A binder for this site on a single-stranded DNA-binding protein from Bacillota had to cover β-strands and adjoining loops where basic, acidic and aromatic side chains lie close together. Such a surface poses a chemical problem, because covering a polar group strips away water that a hydrogen bond or an opposite charge must replace. All structures and binding changes described here were computed by structure prediction, and none was measured.

Target sequence: MNVVNLIGRITKDIELRATESGISIVSMFVAVNNGKDKDGNEKPADFPKVYVYDKQAENVNKYCQKGSLVGITGRIKTRTWEKEDGTNGYETYISASNVQFLDPKKSDSVPLPEPDYVPEKEEEEEENNPYADFGEQIEISDEDLPF

Starting antibody Fv: VH: QVQLVQSGAEVKKPGASVKVSCKASGYTFTDYRMSWVRQAPGQGLEWMGVIDPGETPKYAQKLQGRVTMTTDTSTSTAYMELRSLRSDDTAVYYCARVTMGSFDVWGQGTTVTVSS VL: DIQMTQSPSSLSASVGDRVTITCRASEDIIELLSWYQQKPGKAPKLLIYAADRLQTGVPSRFSGSGSGTDFTLTISSLQPEDFATYYCQQYDGLFTFGQGTKLEIK

Predicted starting complex, target first:
């Protein structure tokens, strides 16, 4: 069995390209929270790499940005290649089959105040982030485009 | 129900041209690209080009300048024309629908024979 | 152009055998690879897309694997109708087919 389900926030690394054959590909890192330890301290996040293809890739690029909340269903894959020195390179990633947009439905909702955060080198971008650029969207498939 | 039906076999002399048709049915023609692939006798598959209806086609570099791909959306038909035929253009020519980069539906093939 | 190298070029096997065919890309194509089956006098038939996803209507004894440059088609238990020629095809840089692998009955 090879199944991944995660919920997380997109980092700044959305990269869109089109292949010469005309396939859209998005690569991105998704920040996944691991909750708190027994002492109440935040555990470090994980930042899995996610590839999204074709129509879903176009929709992610169009409707998502840094900090967007997404649900991802997919599979773990490892790509391999031969390096110049004859050894193998590898990269582990999630091949997404479905991406859901989980941002808030209504723009007039009042966000709760965020708790004070222990200082970190890149904290300001995360704290500025109610994700309301496109309003509500619930799935990247062709079922629920913004209508 | 999705179906691609190609025109019949052709016999040509060197230097002539051939135009193969591929009529699509069972799907919305303009939603998918069409690719052309040929296969010489006893040989493997060779990609020739791809066209998105209403767009400029892309061709294999080897065939650039000799091939023209067009569509007629009113009849849901794709066309491939190969000019300045040579004996090594003798092959079966296939059209194929492109879905997410894969060729999921193929025509029955059109045999083109080029002989002196 | 991205070149695709298949191996072996031919093999013999018996009904019920497990068969593995490989395909190597000249550069990293991620998972943008398809597998096709072709019987004599017939058009190719799509078996596998995205390296490991089974096309609708294809028997589950067919499976694909790989990402990057190395890819494999596996038939877990050969049936009489599986004796054919198999092609891989990349779709990262336009389209390129492998040379084909002929699977014959032993």
């Amino acid at each position: 069995m090879n199944v991944v389900n995660l919920i997380g926030r997109i980092t700044k690394d959305i990269e869109l390209r089109a292949t010469e054959s005309g396939i859209s590909i998005v690569s991105m890192f998704v920040a996944v929270n691991n909750g708190k330890d027994k002492d109440g301290n935040e555990k470090p996040a994980d930042f899995p790499k996610v590839y999204v293809y074709d129509k879903q890739a176009e929709n992610v690029n169009k409707y998502c940005q840094k900090g967007s909340l997404v649900g991802i269903t997919g599979r773990i894959k490892t790509r391999t290649w031969e390096k110049e020195d004859g050894t193998n390179g590898y990269e582990t990633y999630i091949s997404a089959s479905n991406v859901q947009f989980l941002d808030p439905k209504k723009s007039d909702s009042v966000p709760l105040p965020e708790p004070d955060y222990v200082p970190e080198k890149e904290e300001e971008e995360e704290e500025n982030n109610p994700y309301a650029d496109f309003g509500e969207q619930i799935e990247i498939s062709d079922e629920d485009l913004p209508f | 129900q999705v179906q691609l039906v190609q025109s019949g076999a052709e016999v040509k002399k060197p230097g002539a041209s051939v135009k193969v048709s591929c009529k699509a049915s069972g799907y919305t023609f303009t939603d998918y690209r069409m690719s052309w692939v040929r296969q010489a006798p006893g040989q493997g598959l060779e990609w020739m080009g791809v066209i998105d209806p209403g767009e400029t086609p892309k061709y294999a570099q080897k065939l650039q300048g000799r091939v023209t791909m067009t569509t007629d959306t009113s009849t849901s038909t794709a066309y491939m024309e190969l000019r300045s035929l040579r004996s090594d253009d003798t092959a079966v020519y296939y059209c194929a629908r492109v879905t997410m980069g894969s060729f999921d539906v193929w025509g029955q093939g059109t045999t083109v024979t080029v002989s002196s | 152009d991205i070149q695709m190298t298949q191996s072996p070029s031919s093999l013999s096997a018996s009904v019920g055998d497990r068969v593995t065919i490989t395909c190597r890309a000249s550069e990293d194509i991620i998972e943008l690879l398809s597998w096709y089956q072709q019987k004599p006098g017939k058009a190719p038939k799509l078996l596998i897309y995205a390296a490991d996803r089974l096309q609708t209507g294809v028997p589950s004894r067919f499976s694909g694997s790989g990402s990057g440059t190395d890819f494999t088609l596996t038939i877990s238990s050969l049936q009489p109708e599986d004796f054919a020629t198999y092609y891989c095809q990349q779709y990262d840089g336009l389209f390129t087919f492998g040379q084909g692998t002929k699977l014959e009955i032993k």

Residues are numbered sequentially along each chain. The starting design served as the first running best.

## Variant 1: position 91

Once light-chain Tyr91 was changed to Gln, predicted affinity was essentially unchanged. In CDR-L3, Tyr91 had rested against target Ile23 and hydrogen-bonded through its backbone to target Ser21. Gln kept both interactions, suggesting that neither required an aromatic ring. The edit was not retained.

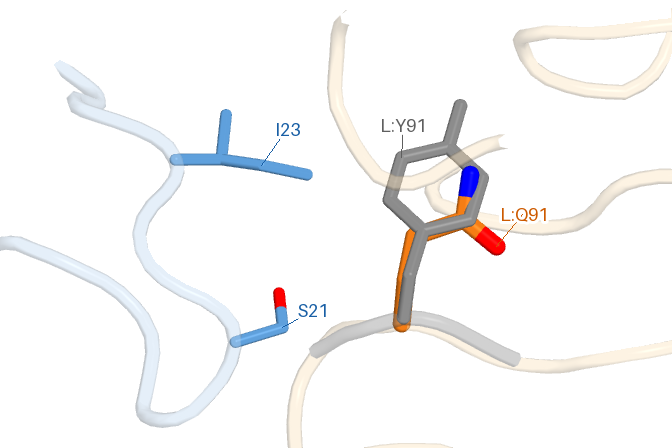
Light-chain Tyr91 to Gln is shown beside target Ser21 and Ile23, with the old side chain gray, the new one orange and target residues blue, as in all close-ups. Only one of the repeated predictions is pictured each time, with dashes for its possible hydrogen bonds; the text counts only contacts that most of the models share.

## Variant 2: position 93

With light-chain Gly93 to Pro in place, predicted binding fell sharply. This CDR-L3 glycine had only grazed target Glu20, and the variant could not be placed reliably on the target. Proline restricts the backbone and removes its amide hydrogen, so it may have distorted a loop whose neighboring residues hydrogen-bonded to target Glu20 and Ser21. Gly93 stayed.

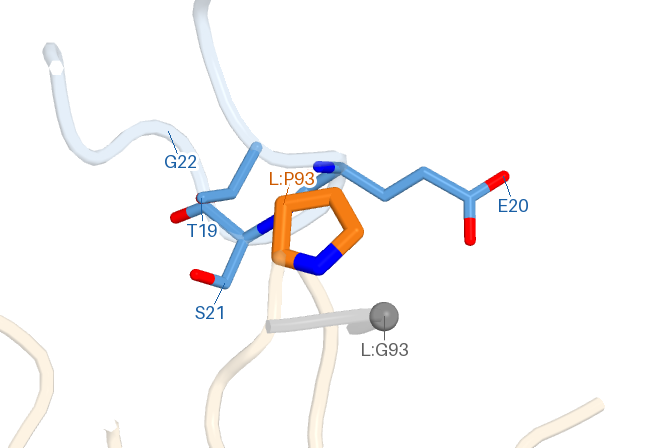
Light-chain Gly93 to Pro is shown near target Thr19, Glu20, Ser21 and Gly22, with the variant laid onto the earlier pose.

## Variant 3: position 91

Relative to the running best, light-chain Tyr91 to His gave an equivalent predicted binder. His kept the backbone hydrogen bond to target Ser21 but lost the packing against target Ile23, while light-chain Ile30 gained contact with target Tyr93. Either these changes offset each other or the Ile23 contact was worth little. The running best was unchanged.

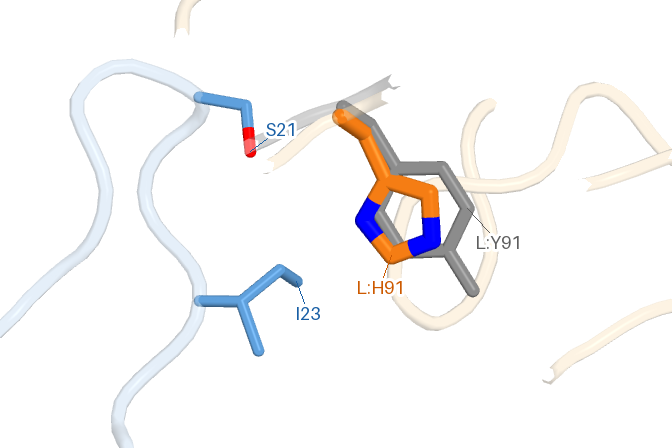
Light-chain Tyr91 to His is shown with target Ser21 and Ile23.

## Variant 4: positions 28, 94 and 95

The predicted effect of light-chain Asp28 to Glu, Leu94 to Thr and Phe95 to Ile, judged against the running best, was a reduction in binding. In CDR-L1, Asp28 had formed a salt bridge with target Arg79, whereas the longer Glu lay against target Trp81 instead. In CDR-L3, Thr94 and Ile95 still touched target Glu20 and Ser21, respectively.

The pose also shifted. Heavy-chain Arg33 gained salt bridges to target Asp54 and Glu58 and a hydrogen bond to the target Gly22 backbone. However, heavy-chain Lys58 lost its hydrogen bond to the target Glu20 backbone, and light-chain framework Ser67 lost those to target Thr80 and Tyr93. The losses apparently outweighed the gains, although no single edit could be blamed. None was kept.

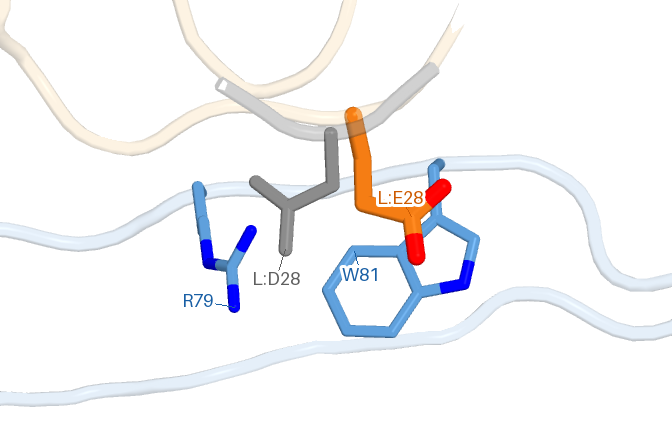
Light-chain Asp28 to Glu is shown with target Arg79 and Trp81.

## Variant 5: position 94

According to the prediction, light-chain Leu94 to Arg made the binder no better or worse at holding the target. Arg preserved the packing against target Glu20 and added a salt bridge to it, and light-chain Ile30 picked up contact with target Tyr93. The ion pair may only have repaid the cost of desolvating the charges and ordering a flexible side chain. Leu94 remained.

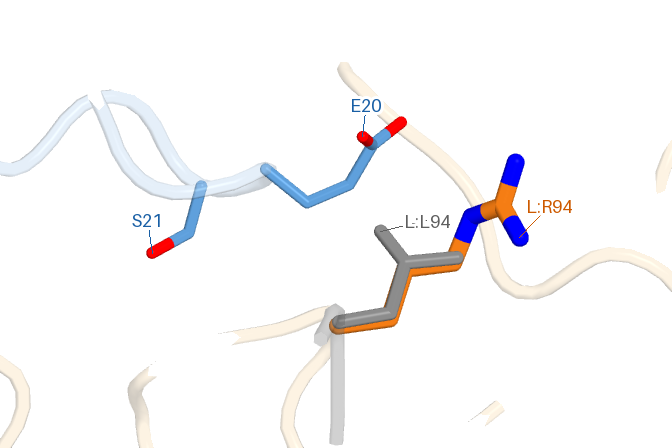
Light-chain Leu94 to Arg is shown with target Glu20 and Ser21.

## Variant 6: positions 33, 91 and 93

Once heavy-chain Arg33 to Gly, light-chain Tyr91 to His and light-chain Gly93 to Arg were in the sequence, predicted affinity was much lower. No dependable pose emerged. The CDR-H1 edit removed the side chain that had hydrogen-bonded to the target Ser21 backbone, while Arg93 added bulk beside target Glu20. Because His91 alone had been neutral, the other edits were the likelier causes, but their effects could not be separated. The variant was discarded.

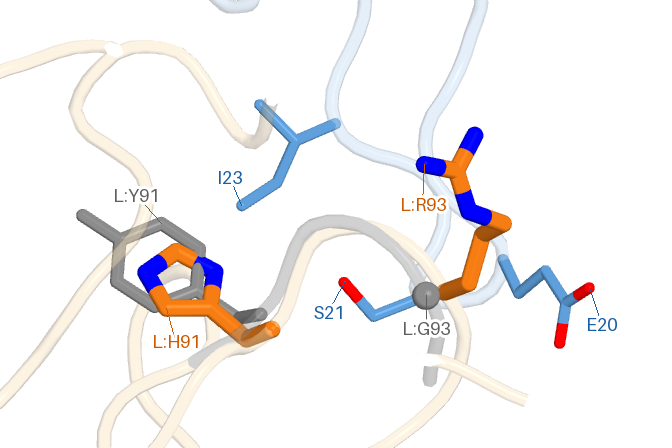
Light-chain Tyr91 to His and Gly93 to Arg are shown with target Glu20, Ser21 and Ile23.

## Variant 7: position 91

With light-chain Tyr91 to Ala in place, predicted binding rose. Ala gave up the packing against target Ile23, but its backbone now hydrogen-bonded to target Thr19 as well as Ser21. Heavy-chain Arg33 gained a hydrogen bond to the target Gly22 backbone. In CDR-H3, Met100 gained packing against target Tyr53 and a hydrogen bond from its backbone to target Asp54.

Since Tyr, Gln and His had performed alike, the benefit plausibly came from a much smaller side chain letting both chains settle against the target. This variant became the running best.

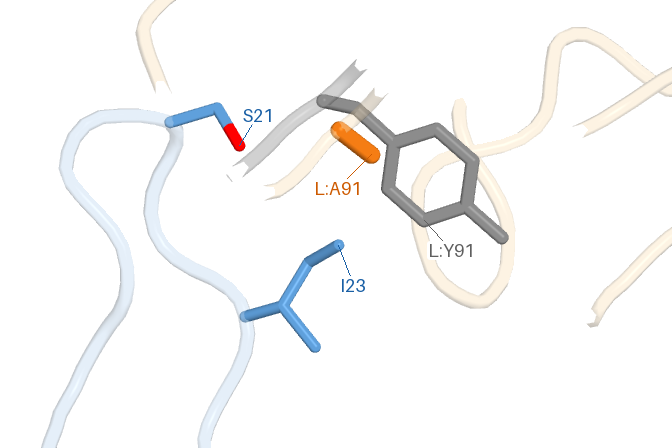
Light-chain Tyr91 to Ala is shown with target Ser21 and Ile23.

## Variant 8: position 31

Relative to the running best, light-chain Glu31 to His gave a far poorer predicted binder. This CDR-L1 glutamate had formed a salt bridge with target Lys77, hydrogen-bonded to target Tyr93 and Ser95, and packed against target Tyr53 and Tyr93. With His, the binding position became uncertain. A largely neutral imidazole probably could not replace a carboxylate that both paired with lysine and accepted bonds from hydroxyl groups. Glu31 was kept.

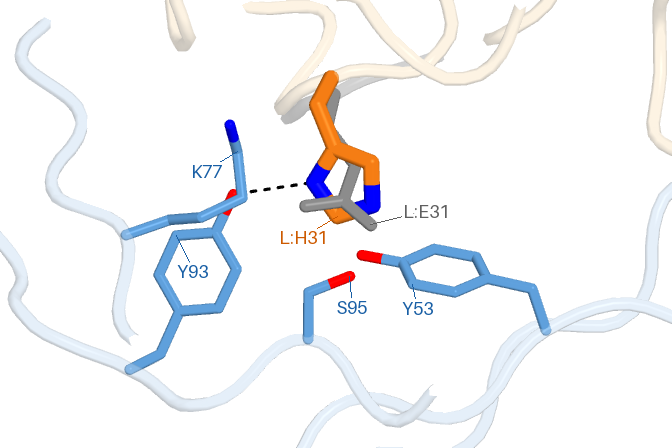
Light-chain Glu31 to His is shown with target Tyr53, Lys77, Tyr93 and Ser95.

## Variant 9: position 92

The predicted effect of light-chain Asp92 to Gln on binding, judged against the running best, was neutral. Gln lost the salt bridge from CDR-L3 to target Arg17 but preserved the main-chain hydrogen bond with target Glu20, and light-chain Leu32 gained contact with target Ile23. The charge at this position therefore appeared dispensable. The edit was not adopted.

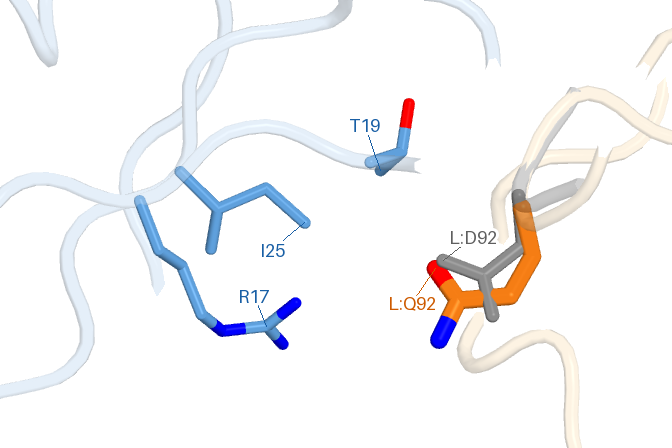
Light-chain Asp92 to Gln is shown with target Arg17, Thr19 and Ile25.

## Variant 10: position 101

According to the prediction, heavy-chain Gly101 to Asn made the binder much worse at holding the target. Gly101, in CDR-H3, had made only glancing contact with target Ile23, yet the variant had no well-defined pose. That slight contact did not explain the loss. Asn may have lacked room or disturbed the loop carrying heavy-chain Met100. The glycine stayed.

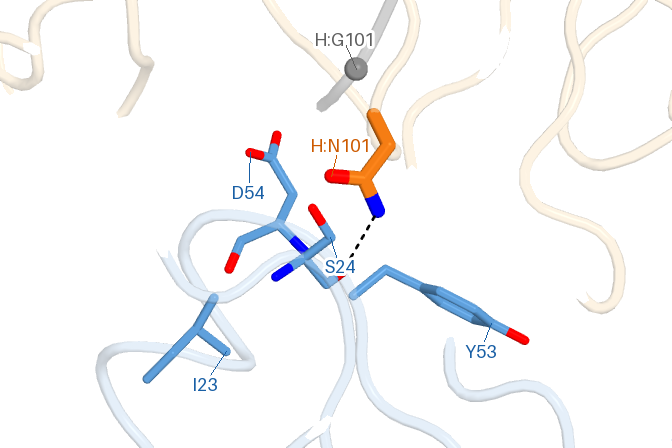
Heavy-chain Gly101 to Asn is shown with target Ile23, Ser24, Tyr53 and Asp54.

## Variant 11: position 31

Once light-chain Glu31 was changed to Met, predicted affinity was much lower. Met still lay against target Tyr53 but lost the salt bridge to target Lys77 and the contacts with target Tyr93 and Ser95. Light-chain Ser67 also lost its main-chain hydrogen bond with target Thr80. Met has roughly the reach of Glu, so this result, together with that for His, pointed to a need for the carboxylate itself. The edit was rejected.

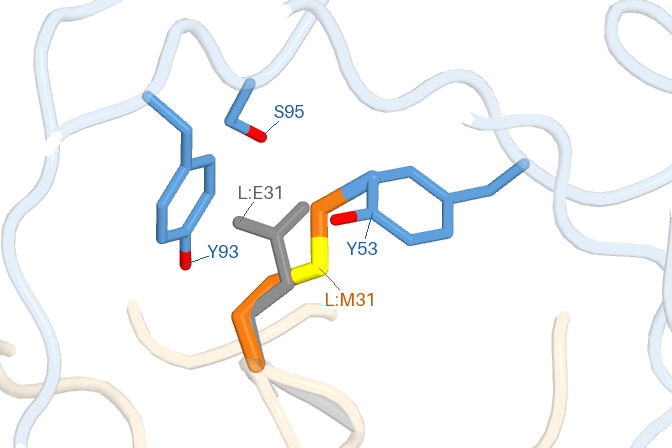
Light-chain Glu31 to Met is shown with target Tyr53, Tyr93 and Ser95, with the old binder laid onto the new pose.

## Variant 12: positions 31, 92 and 93

With light-chain Glu31 to Asp, Asp92 to Asn and Gly93 to Val in place, predicted binding fell steeply. The complex could not be modelled with confidence. Asp31 kept the charge but may have been too short to reach target Lys77, Tyr93 and Ser95. Asn92 removed the charge facing target Arg17, a loss tolerated with Gln. Val93 put a branched side chain where the glycine backbone had hydrogen-bonded to target Ser21 in the running best. The edits at 31 and 93 were thus both plausible causes, and nothing was carried forward.

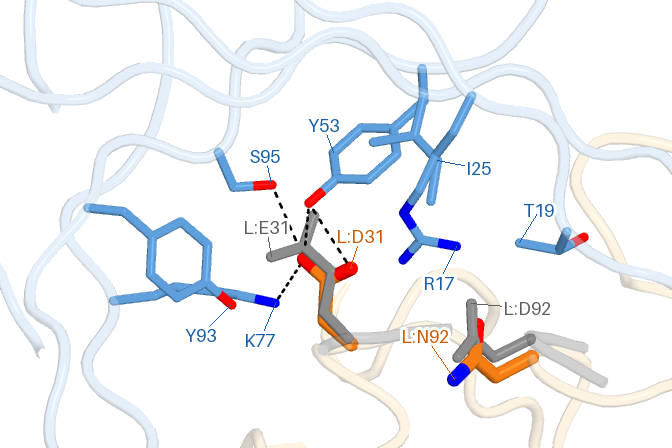
Light-chain Glu31 to Asp and Asp92 to Asn are shown with target Arg17, Thr19, Ile25, Tyr53, Lys77, Tyr93 and Ser95.

## Variant 13: positions 29, 32 and 92

Relative to the running best, heavy-chain Phe29 to Ile, heavy-chain Tyr32 to Asp and light-chain Asp92 to Met gave a better predicted binder. In CDR-H1, neither Phe29 nor Ile29 touched the target consistently. Tyr32 had also lacked a steady contact, but Asp32 formed a salt bridge with Lys55 on a target helix. Met92 exchanged the salt bridge to target Arg17 for packing against target Thr19, while keeping the main-chain bond with target Glu20.

Both the new ion pair and the added packing could have helped, but no edit was tested alone. All three entered the running best.

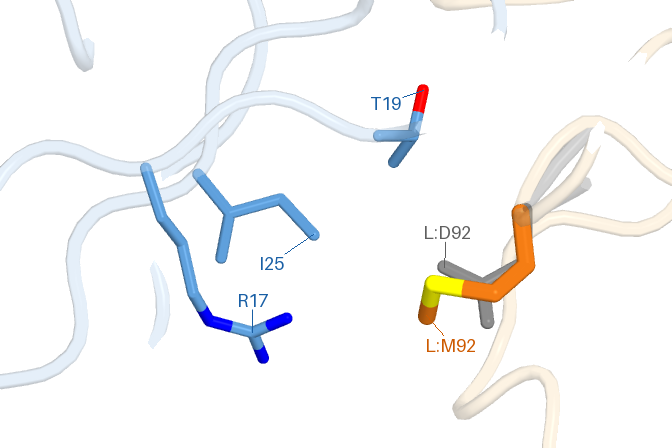
Light-chain Asp92 to Met is shown with target Arg17, Thr19 and Ile25.

## Variant 14: position 33

The predicted effect of heavy-chain Arg33 to Lys on binding, judged against the running best, was an improvement. Lys retained the packing against target Gly22 and the hydrogen bond to its backbone, but lost the salt bridge to target Asp54. The contacts alone did not account for the gain, although the slimmer side chain may have fitted more easily beside the target loop. The edit was kept.

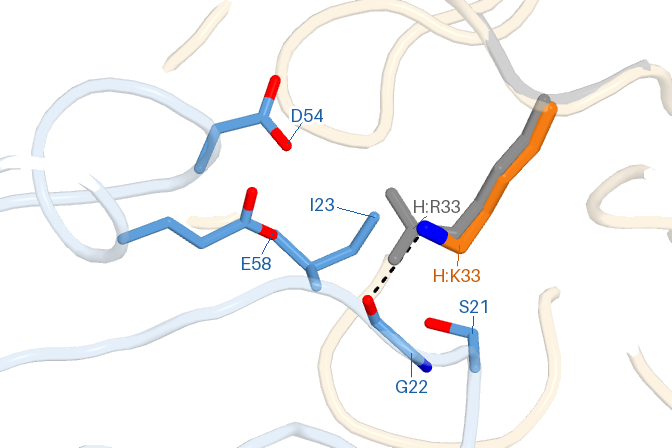
Heavy-chain Arg33 to Lys is shown with target Ser21, Gly22, Ile23, Asp54 and Glu58.

## The resulting design

Variant 14 was the overall best, with a confidently modelled interface and far better predicted binding than the start. It carried heavy-chain Ile29, Asp32 and Lys33 and light-chain Ala91 and Met92.

Final sequence: VH: QVQLVQSGAEVKKPGASVKVSCKASGYTITDDKMSWVRQAPGQGLEWMGVIDPGETPKYAQKLQGRVTMTTDTSTSTAYMELRSLRSDDTAVYYCARVTMGSFDVWGQGTTVTVSS VL: DIQMTQSPSSLSASVGDRVTITCRASEDIIELLSWYQQKPGKAPKLLIYAADRLQTGVPSRFSGSGSGTDFTLTISSLQPEDFATYYCQQAMGLFTFGQGTKLEIK

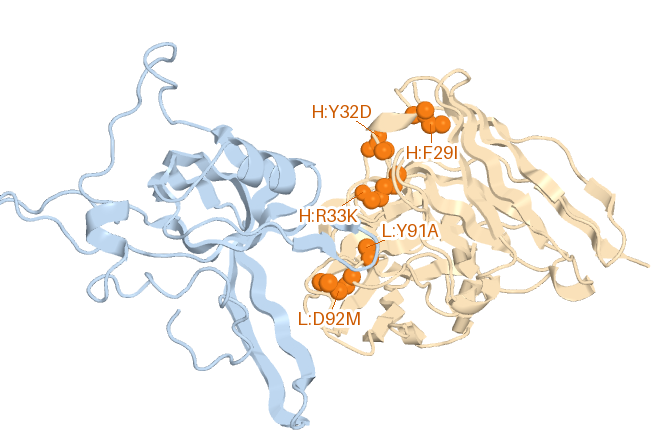
The whole final complex is shown with the target pale blue, the binder pale orange and side chains that differ from the start as orange spheres.

## What the predictions favored

On the target strands, the predictions favored glutamate at light-chain 31, paired with target Lys77 and hydrogen-bonded to target Tyr53, Tyr93 and Ser95. Around it, light-chain Asp28 met target Arg79, light-chain Asp52 met target Arg75 and Lys77, and light-chain framework Ser67 and Thr69 made main-chain bonds with target Thr80. These supporting positions were not tested individually.

Along target Thr19 to Ile23, the predictions favored backbone hydrogen bonding and a close fit, with a small residue at light-chain 91, glycine at light-chain 93 and heavy-chain 101, and Lys over Arg at heavy-chain 33. Met at light-chain 92, against target Thr19 and Ile25, and Asp at heavy-chain 32, opposite target Lys55, were supported only as part of a combined change.

The changes to avoid were removing the light-chain Glu31 carboxylate and replacing either glycine, however little it seemed to touch. Salt bridges alone were a poor guide, since adding one to target Glu20 or removing one from target Arg17 left predicted binding level.